# A nanobody against a PITH domain protein

A phenylalanine in a loop, surrounded by aspartates and glutamates, marks the site studied here on a PITH domain-containing protein from Suillineae. The binder is a nanobody (VHH) of 117 residues. All structures and binding outcomes below come from computation, and none has been measured.

Target sequence: MASSKSSMQDVSLLEHIAKAQCLNEKDEHTLQSILSSKARNTSPAYLDSDADAELLLNIEFNQAVRVRSLVIQAQDRGPERLRLRINCSAIDFTNFEDSEDTQVIELKADQVLKDATTKLITLHPTKFNHVNSLHILVESDHDNTRIDALDILGTLVHATKNLSGLAQQEN

Starting binder: QWQLVESGGGLVQAGGSLRLSCTASGFTLSTKHVGWYRQTAGNEREWVAFIDSKGHAQYADSVKGRFTISRDNAKNTVYLQMNSLKPEDTAVYYCAARSPELGEASWGQGTPVTVSS

Predicted complex (target, then binder):
């Protein structure tokens, strides 16, 4: 079966992250520690939640991007639900009390299992076409939620080329 | 009846300081996350600072280095120390407390802050 055209052309957007912040992370197990290589983490580092199972990831890109899919891998105690928003100002957990999510994704354990097979978490095809920031509320029924690797896949939104002279192409 | 009450707002000159308080009655704040928010007329509420129930704090970029959030569990209170205030910091400041067990956040009524040039 041929892969979808978007999945063959999508690239990791991790090197295009300008800032990343995670609320409720442990001091010893931070989002920055799994993003520091600017590639999908393969080190022993992991992100772990501190006071409860929730994590809020606020990710700002250095340019607009189209986000197509996510990879989230956990050795154990992995995410079970993601609530996604885009292009918010600074945001914390209380902002997720309304029904304004861009997308809500329920996850099964095999979708986030850290193994040899990478599973793509596919995002809505039209709601993530122009993303300057991505906000992910991560939830689970575990006491604490763990993430060993995060990747964000998609494409750069290129500036519209100036096609001046369209009215003069007649020549 | 449980509630949150903000206090400490007022009028201050640019470059000055204020300390806001968020005190809970009727419930225990020490097991909750607490956020500070601000809102100007006609705009969405903007997150300012967050402190988790273990005391780890994080801030919006616009206030880093100037504002400090802290908690005093013995007084059932969370503070926002605001230094080097700018006219752009003028807003009504709200606190909110939540945990996953609460479901919905508990909000205070707000305390107005005006920073004059």
């Amino acid at each position: 079966m041929a892969s979808s055209k978007s999945s063959m052309q999508d690239v990791s957007l991790l090197e295009h992250i300008a800032k990343a912040q995670c609320l409720n992370e442990k001091d010893e197990h931070t989002l920055q520690s799994i993003l520091s290589s600017k590639a999908r983490n393969t080190s022993p580092a992991y992100l772990d939640s501190d006071a409860d199972a929730e994590l809020l990831l606020n990710i700002e890109f250095n340019q607009a991007v189209r986000v197509r899919s996510l990879v989230i891998q956990a050795q154990d105690r992995g995410p079970e639900r993601l609530r996604l928003r885009i292009n918010c100002s600074a945001i914390d957990f209380t902002n997720f009390e309304d029904s304004e999510d861009t997308q809500v994704i329920e996850l099964k354990a095999d979708q986030v299992l850290k193994d040899a097979t990478t599973k793509l978490i596919t995002l809505h095809p039209t709601k993530f076409n122009h993303v300057n920031s991505l906000h992910i509320l991560v939830e689970s029924d575990h006491d604490n939620t763990r993430i060993d690797a995060l990747d964000i896949l998609g494409t750069l939104v290129h500036a519209t080329k100036n096609l001046s002279g369209l009215a003069q192409q007649e020549n | 009846q449980w509630q949150l009450v903000e206090s400490g707002g007022g009028l201050v000159q640019a470059g000055g300081s204020l300390r806001l308080s968020c005190t809970a009655s009727g419930f225990t704040l020490s097991t909750k996350h607490v956020g500070w928010y601000r809102q100007t007329a006609g705009n969405e509420r903007e997150w300012v600072a967050f402190i988790d129930s273990k005391g780890h704090a994080q801030y919006a970029d616009s206030v880093k280095g100037r504002f400090t959030i802290s908690r005093d569990n013995a007084k059932n209170t969370v503070y926002l120390q605001m230094n080097s205030l700018k006219p752009e910091d003028t807003a009504v400041y709200y606190c909110a407390a939540r945990s996953p067990e609460l479901g919905e956040a508990s909000w205070g009524q707000g305390t107005p802050v005006t920073v004059s040039s």

Numbering runs sequentially along each chain and follows no antibody scheme. In the starting model, the binder's CDR2 and CDR3 meet at target Phe93, while its framework residues Tyr37 and Trp47 lie against neighbouring target residues. Each mutant is built on the current lead, initially the starting binder, and compared with it.

## Around target Phe93 and Glu54

Problem 1. Binder Arg98, in CDR3, forms a salt bridge with target Glu54 and rests against target Phe93 and Thr94. With Arg98 to Trp, does the nanobody bind the target better or worse than the current lead?

Solution. Far worse, by prediction. The mutant cannot be placed reliably on the target. Tryptophan has no charge to offer Glu54, and its rigid bulk may fit poorly here.

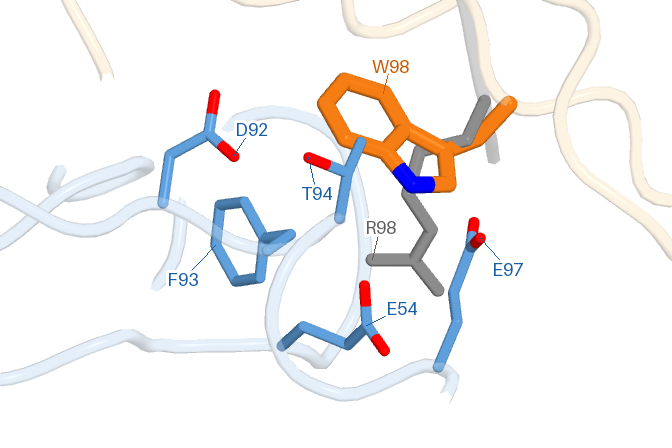
Arg98 to Trp, laid onto the lead's pose near target Glu54, Phe93 and Thr94, with the old side chain gray, the new one orange and target residues blue. Only one of the repeated predictions is pictured each time, with dashes for its possible hydrogen bonds; the description keeps to bonds found in a majority of the models.

Problem 2. This mutant combines Leu29 to Val, His56 to Ser and Arg98 to Tyr. Leu29, in CDR1, has no lasting target contact; His56, in CDR2, hydrogen-bonds to target Asp27 and Asp50; Arg98 pairs with target Glu54. True or false: the combination weakens binding.

Solution. True, predicted binding is much weaker, and no dependable pose emerges. Disturbing two contacts with acidic regions at once is a plausible cause, though no single substitution can be blamed.

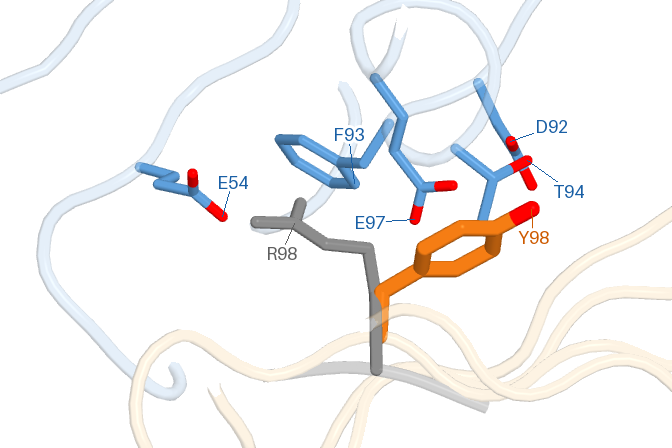
Arg98 to Tyr, laid onto the lead's pose near target Glu54, Phe93 and Thr94.

Problem 3. In CDR2, Phe50 touches target Leu23 and Phe93, while binder Asp52 lies against target Ala51, close to target Asp50. What do Phe50 to Trp, Asp52 to Gly and, opposite target Glu54, Arg98 to Lys together do to affinity?

Solution. They lower predicted affinity sharply, leaving the binding geometry uncertain. A larger ring, a looser backbone and a shorter cation could each contribute.

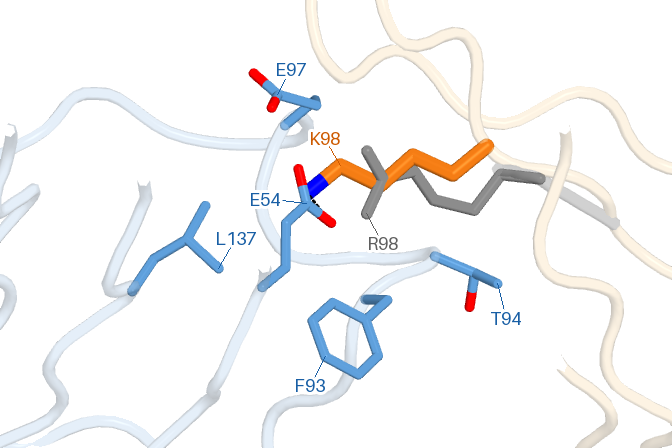
Arg98 to Lys, with target Glu54, Phe93, Thr94 and Glu97.

## The CDR loops along the acidic surface

Problem 4. Binder Ser53, in CDR2, only grazes target Ala51. Is the Ser53 to Phe mutant worse at binding than the current lead?

Solution. Yes, it is predicted to be far worse, with no well-defined complex. The serine's slight contact does not explain so large a loss; perhaps there is no room for a ring.

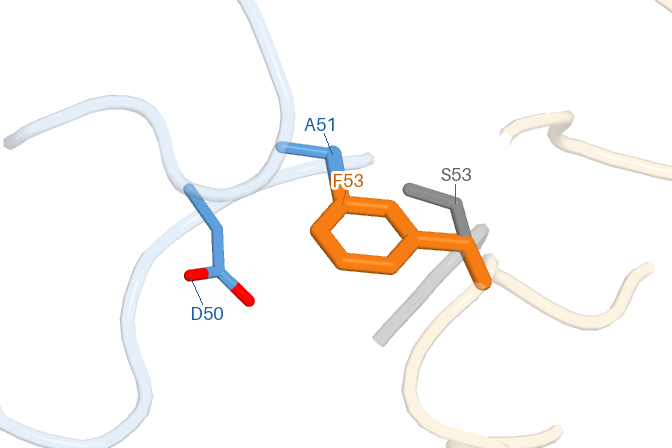
Ser53 to Phe, with target Asp50 and Ala51.

Problem 5. Binder Lys32, in CDR1, has no regular target partner. In CDR3, Arg98 bridges to target Glu54 and Glu104 brushes target Glu97. Could Lys32 to Phe, Arg98 to Tyr and Glu104 to Arg cost the binder some grip?

Solution. No, the modelled grip stays about the same, and the lead is kept. Tyr98 hydrogen-bonds to target Glu54 and lies against Phe93 and Thr94. Arg104 forms a salt bridge with target Asp98 and bonds to the backbone of target Thr94, while Phe32 finds no partner. Elsewhere, binder His33 and Ala96 gain contacts, and binder Trp47 and Tyr59 lose some. The new arginine may offset the loss of the old one, but this mutant does not isolate that effect.

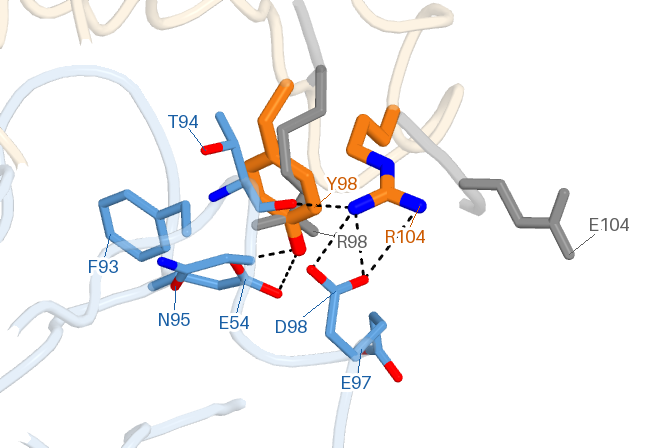
Arg98 to Tyr and Glu104 to Arg, with target Glu54, Phe93, Thr94, Glu97 and Asp98.

Problem 6. Binder His33, in CDR1, hydrogen-bonds to target Asp52. Ser53 skims target Ala51, and His56 bonds to target Asp27 and Asp50. Does a mutant carrying His33 to Asn, Ser53 to Met and His56 to Tyr bind the target better or worse than the current lead?

Solution. Much worse in the prediction, which settles on no clear pose. Lost histidine bonds or added bulk at position 53 might be responsible.

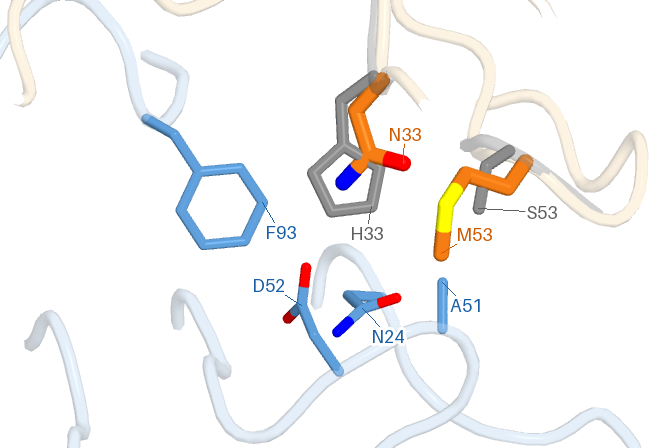
His33 to Asn and Ser53 to Met, laid onto the lead's pose near target Asn24, Ala51, Asp52 and Phe93.

Problem 7. Binder His56 lies against target Asp27 and hydrogen-bonds to both it and target Asp50. True or false: His56 to Lys makes a weaker binder.

Solution. False, it is predicted to bind more strongly and becomes the current lead. Lys56 trades those contacts for a salt bridge with target Asp27, and binder Arg45 gains one with target Asp98. Histidine is mostly uncharged at neutral pH, so lysine's full charge probably suits this acidic loop better.

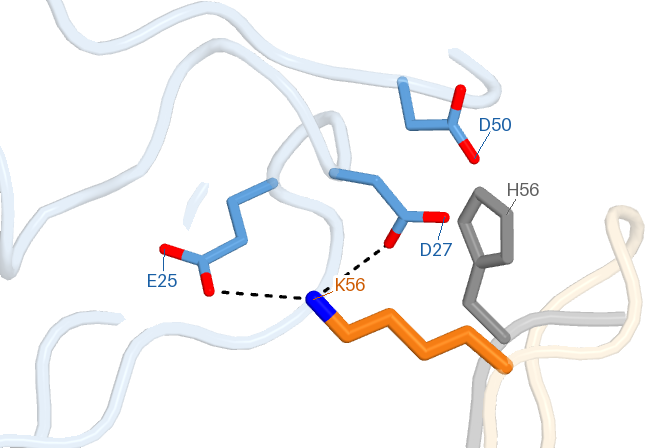
His56 to Lys, with target Glu25, Asp27 and Asp50.

## CDR3 and the strand at target Leu23

Problem 8. Binder Arg98 still pairs with target Glu54 and touches target Phe93 and Thr94. What does Arg98 to Lys alone do to affinity?

Solution. It lowers computed affinity greatly, and no trustworthy pose is found. Positive charge alone appears insufficient. Arginine reaches farther, and its flat guanidinium group can donate hydrogen bonds while lying against a ring.

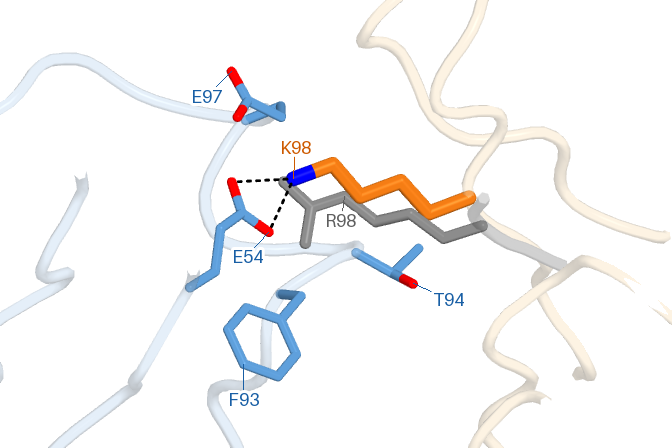
Arg98 to Lys, with target Glu54, Phe93, Thr94 and Glu97.

Problem 9. Binder Gly103, in CDR3, makes no consistent contact with the target. Is the Gly103 to Arg mutant worse at binding than the current lead?

Solution. No, it is predicted to be better, and it takes the lead. Arg103 makes no consistent contact either, so contacts do not explain the gain. Longer-range attraction to the acidic surface is one possibility.

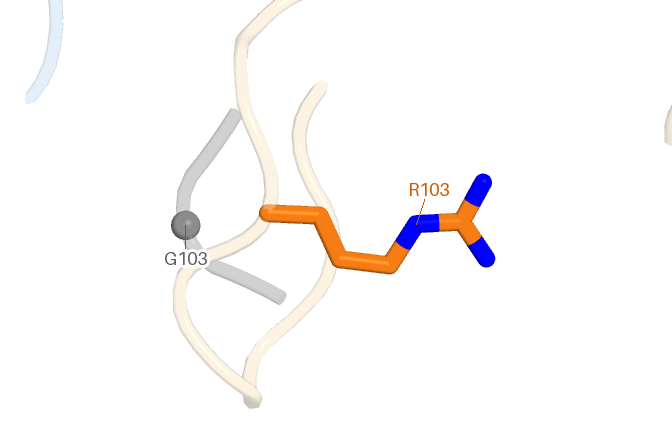
Gly103 to Arg, with the old binder laid onto the new pose and no target residue near enough to draw.

Problem 10. Binder Gln58, in CDR2, hydrogen-bonds to the backbone of target Cys22 and Asn24 and leans on target Leu23. Could Gln58 to Ala loosen the grip?

Solution. No, the predicted grip is about as before, and the lead keeps Gln58. Ala58 loses the hydrogen bonds but still touches Leu23. Binder Lys56 settles against target Glu25 and Asp27, while binder Trp47 loses its bond to target Asp92. The glutamine's bonds may be worth little more than those it would make with water.

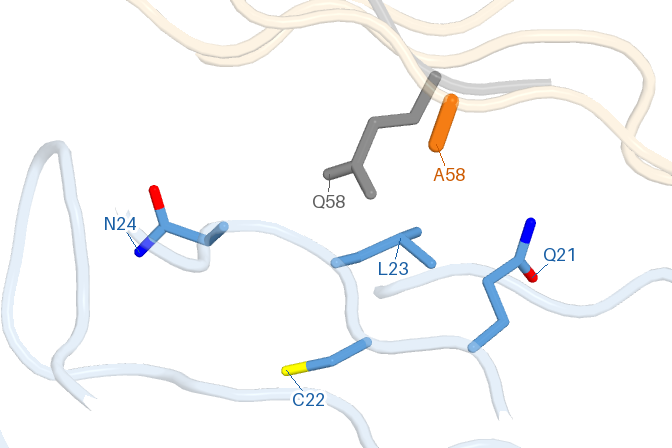
Gln58 to Ala, with target Gln21, Cys22, Leu23 and Asn24.

Problem 11. In the current lead, Arg98 bridges to target Glu54 and rests on target Phe93. After Arg98 to Asn, does the nanobody hold the target better or worse than the lead does?

Solution. Far worse, according to the model, which cannot position the binder with confidence. Asparagine is neutral and probably too short to reach both partners.

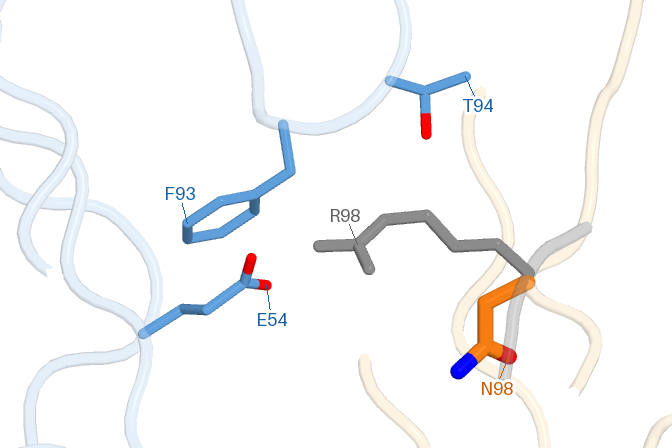
Arg98 to Asn, laid onto the lead's pose near target Glu54, Phe93 and Thr94.

Problem 12. Start again from binder Arg98, against target Glu54 and Phe93. True or false: Arg98 to Tyr, on its own, weakens binding.

Solution. True, predicted binding becomes much weaker. Tyr98 hydrogen-bonds to target Glu54 and touches Phe93 and Glu97, but the salt bridge is gone. Binder Tyr37 also loses its bond to target Thr94, and binder Arg45 lets go of target Asn95 and Asp98. The tolerance for tyrosine in Problem 5 therefore probably depends on the rest of that sequence.

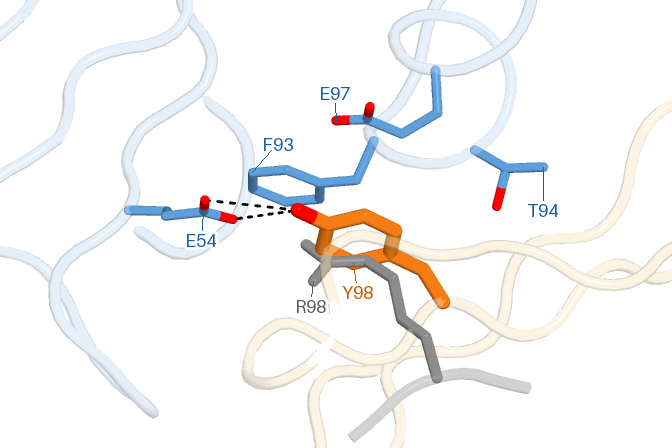
Arg98 to Tyr, with target Glu54, Phe93, Thr94 and Glu97.

## From target Asp50 to Glu139

Problem 13. Binder Asp52 touches target Ala51 and sits near target Asp50, which shares its charge. Neither Val34, in CDR1, nor Glu104 has a stable target contact in this lead. What do Val34 to Asn, Asp52 to Asn and Glu104 to Arg do to affinity?

Solution. They raise predicted affinity greatly, and all three enter the current lead. Asn52 hydrogen-bonds to target Asn24 and Asp50 and still touches Ala51, whereas Asn34 and Arg104 have no stable partners. Binder Arg98 gains a salt bridge with target Glu97, though it also nears the positive target Arg83. Relief of repulsion at position 52 and a more positive binder are plausible reasons, but the credit cannot be divided.

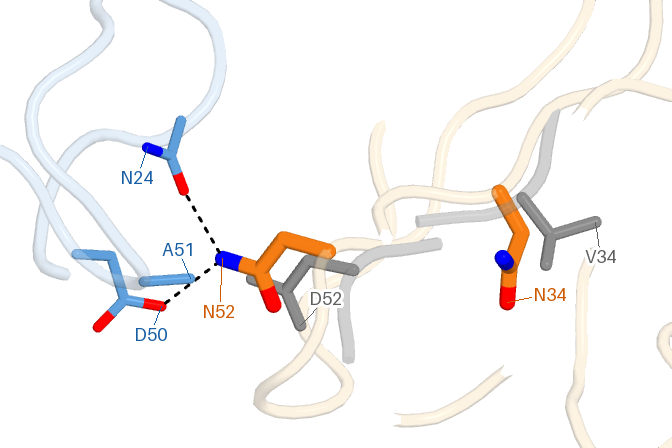
Asp52 to Asn and Val34 to Asn, with target Asn24, Asp50 and Ala51.

Problem 14. Binder Arg98 now pairs with target Glu54 and Glu97, beside target Phe93 and Arg83. Is the Arg98 to Gln mutant worse at binding than the current lead?

Solution. Yes, it is computed to be far worse. Gln98 touches target Phe93 and hydrogen-bonds to Thr94, which probably cannot make up for the lost salt bridges. Binder Arg103 also comes near target Arg83 and loses its packing against target Glu139.

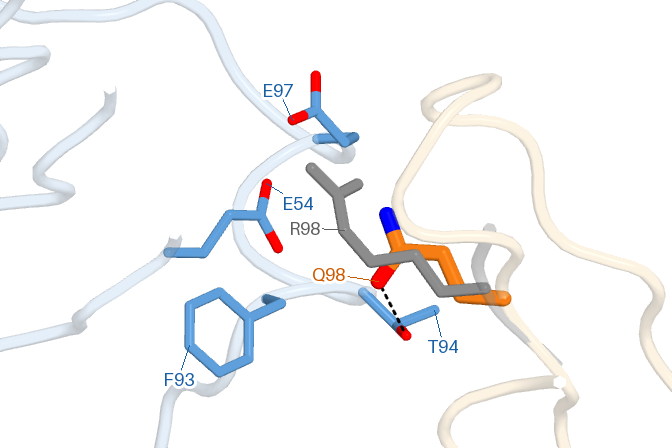
Arg98 to Gln, with target Glu54, Phe93, Thr94 and Glu97.

Problem 15. In this lead, binder Arg103 forms a salt bridge with target Glu139 and lies near target Arg81. Could Arg103 to Gly cost some grip?

Solution. No, the expected grip hardly changes, and the lead retains Arg103. Gly103 only just reaches target Glu97, and binder Arg98 regains contact with target Thr94. Repulsion from Arg81 may cancel the bridge's benefit, and the charge added in Problem 9 may matter less now that the binder is more positive.

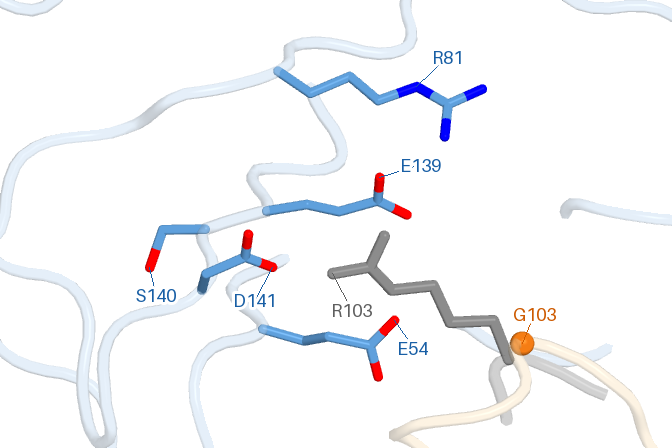
Arg103 to Gly, with target Glu54, Arg81 and Glu139.

Problem 16. Binder Gln58 bonds to the target backbone on either side of Leu23, Arg98 pairs with target Glu54 and Glu97, and Arg103 pairs with target Glu139. With Gln58 to Glu, Arg98 to Tyr and Arg103 to Lys, is the mutant a better or a worse binder than the current lead?

Solution. Worse, by prediction. Glu58 loses the backbone bonds and sits near the negative target Glu25. Tyr98 hydrogen-bonds to target Glu54, while Lys103 bridges to target Glu54 and Glu139. Binder Arg45 and Lys54 lose polar contacts. Lys103 may partly stand in for the missing charge at position 98, although the three effects cannot be separated.

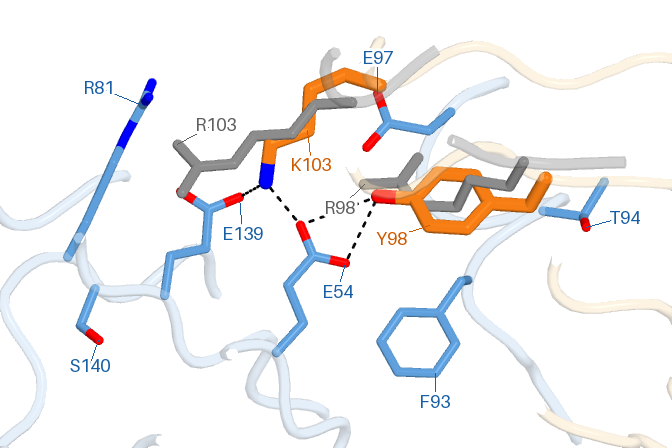
Arg98 to Tyr and Arg103 to Lys, with target Glu54, Phe93, Glu97 and Glu139.

## The whole interface

The best design overall is the mutant from Problem 13, predicted to bind far better than the start, with a confidently modelled interface. It carries Val34 to Asn, Asp52 to Asn, His56 to Lys, Gly103 to Arg and Glu104 to Arg.

Final binder: QWQLVESGGGLVQAGGSLRLSCTASGFTLSTKHNGWYRQTAGNEREWVAFINSKGKAQYADSVKGRFTISRDNAKNTVYLQMNSLKPEDTAVYYCAARSPELRRASWGQGTPVTVSS

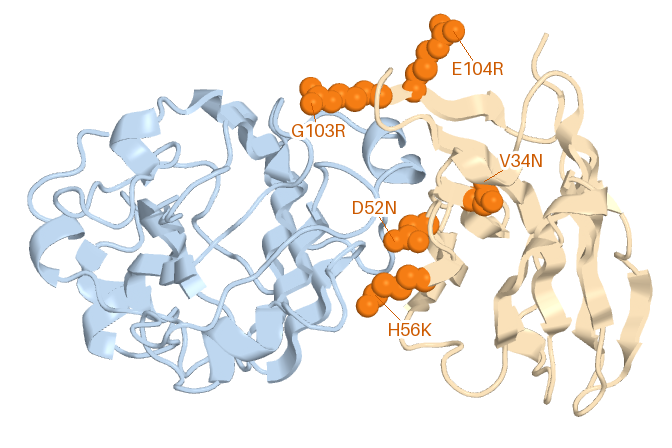
The whole final complex, with the target pale blue, the binder pale orange and side chains that differ from the start as orange spheres.

The predictions favor a binder that meets this acidic site with positive charges and hydrogen-bond donors. The clearest preference is for arginine at binder position 98, joining target Glu54 and Glu97 while resting on Phe93. Lysine is favored at position 56, facing target Asp27. Neutral Asn52, beside target Asp50, is favored as part of a set with Asn34 and Arg104. Position 58 tolerates alanine, and the value of Arg103 depends on the surrounding sequence.

In the model, binder Tyr37, Trp47, Phe50 and Trp107 supply aromatic packing over target Leu23 and the stretch from Ala90 to Asn95. Binder His33, Arg45 and Asp61 pair with target Asp52, Asp98 and Lys19, respectively. None of these binder residues is varied alone, so their importance is inferred from the structure.

The predictions argue against a bulky ring at binder position 53 and, less firmly, against acidic side chains facing the target's own. Above all, they argue against replacing Arg98, even with lysine.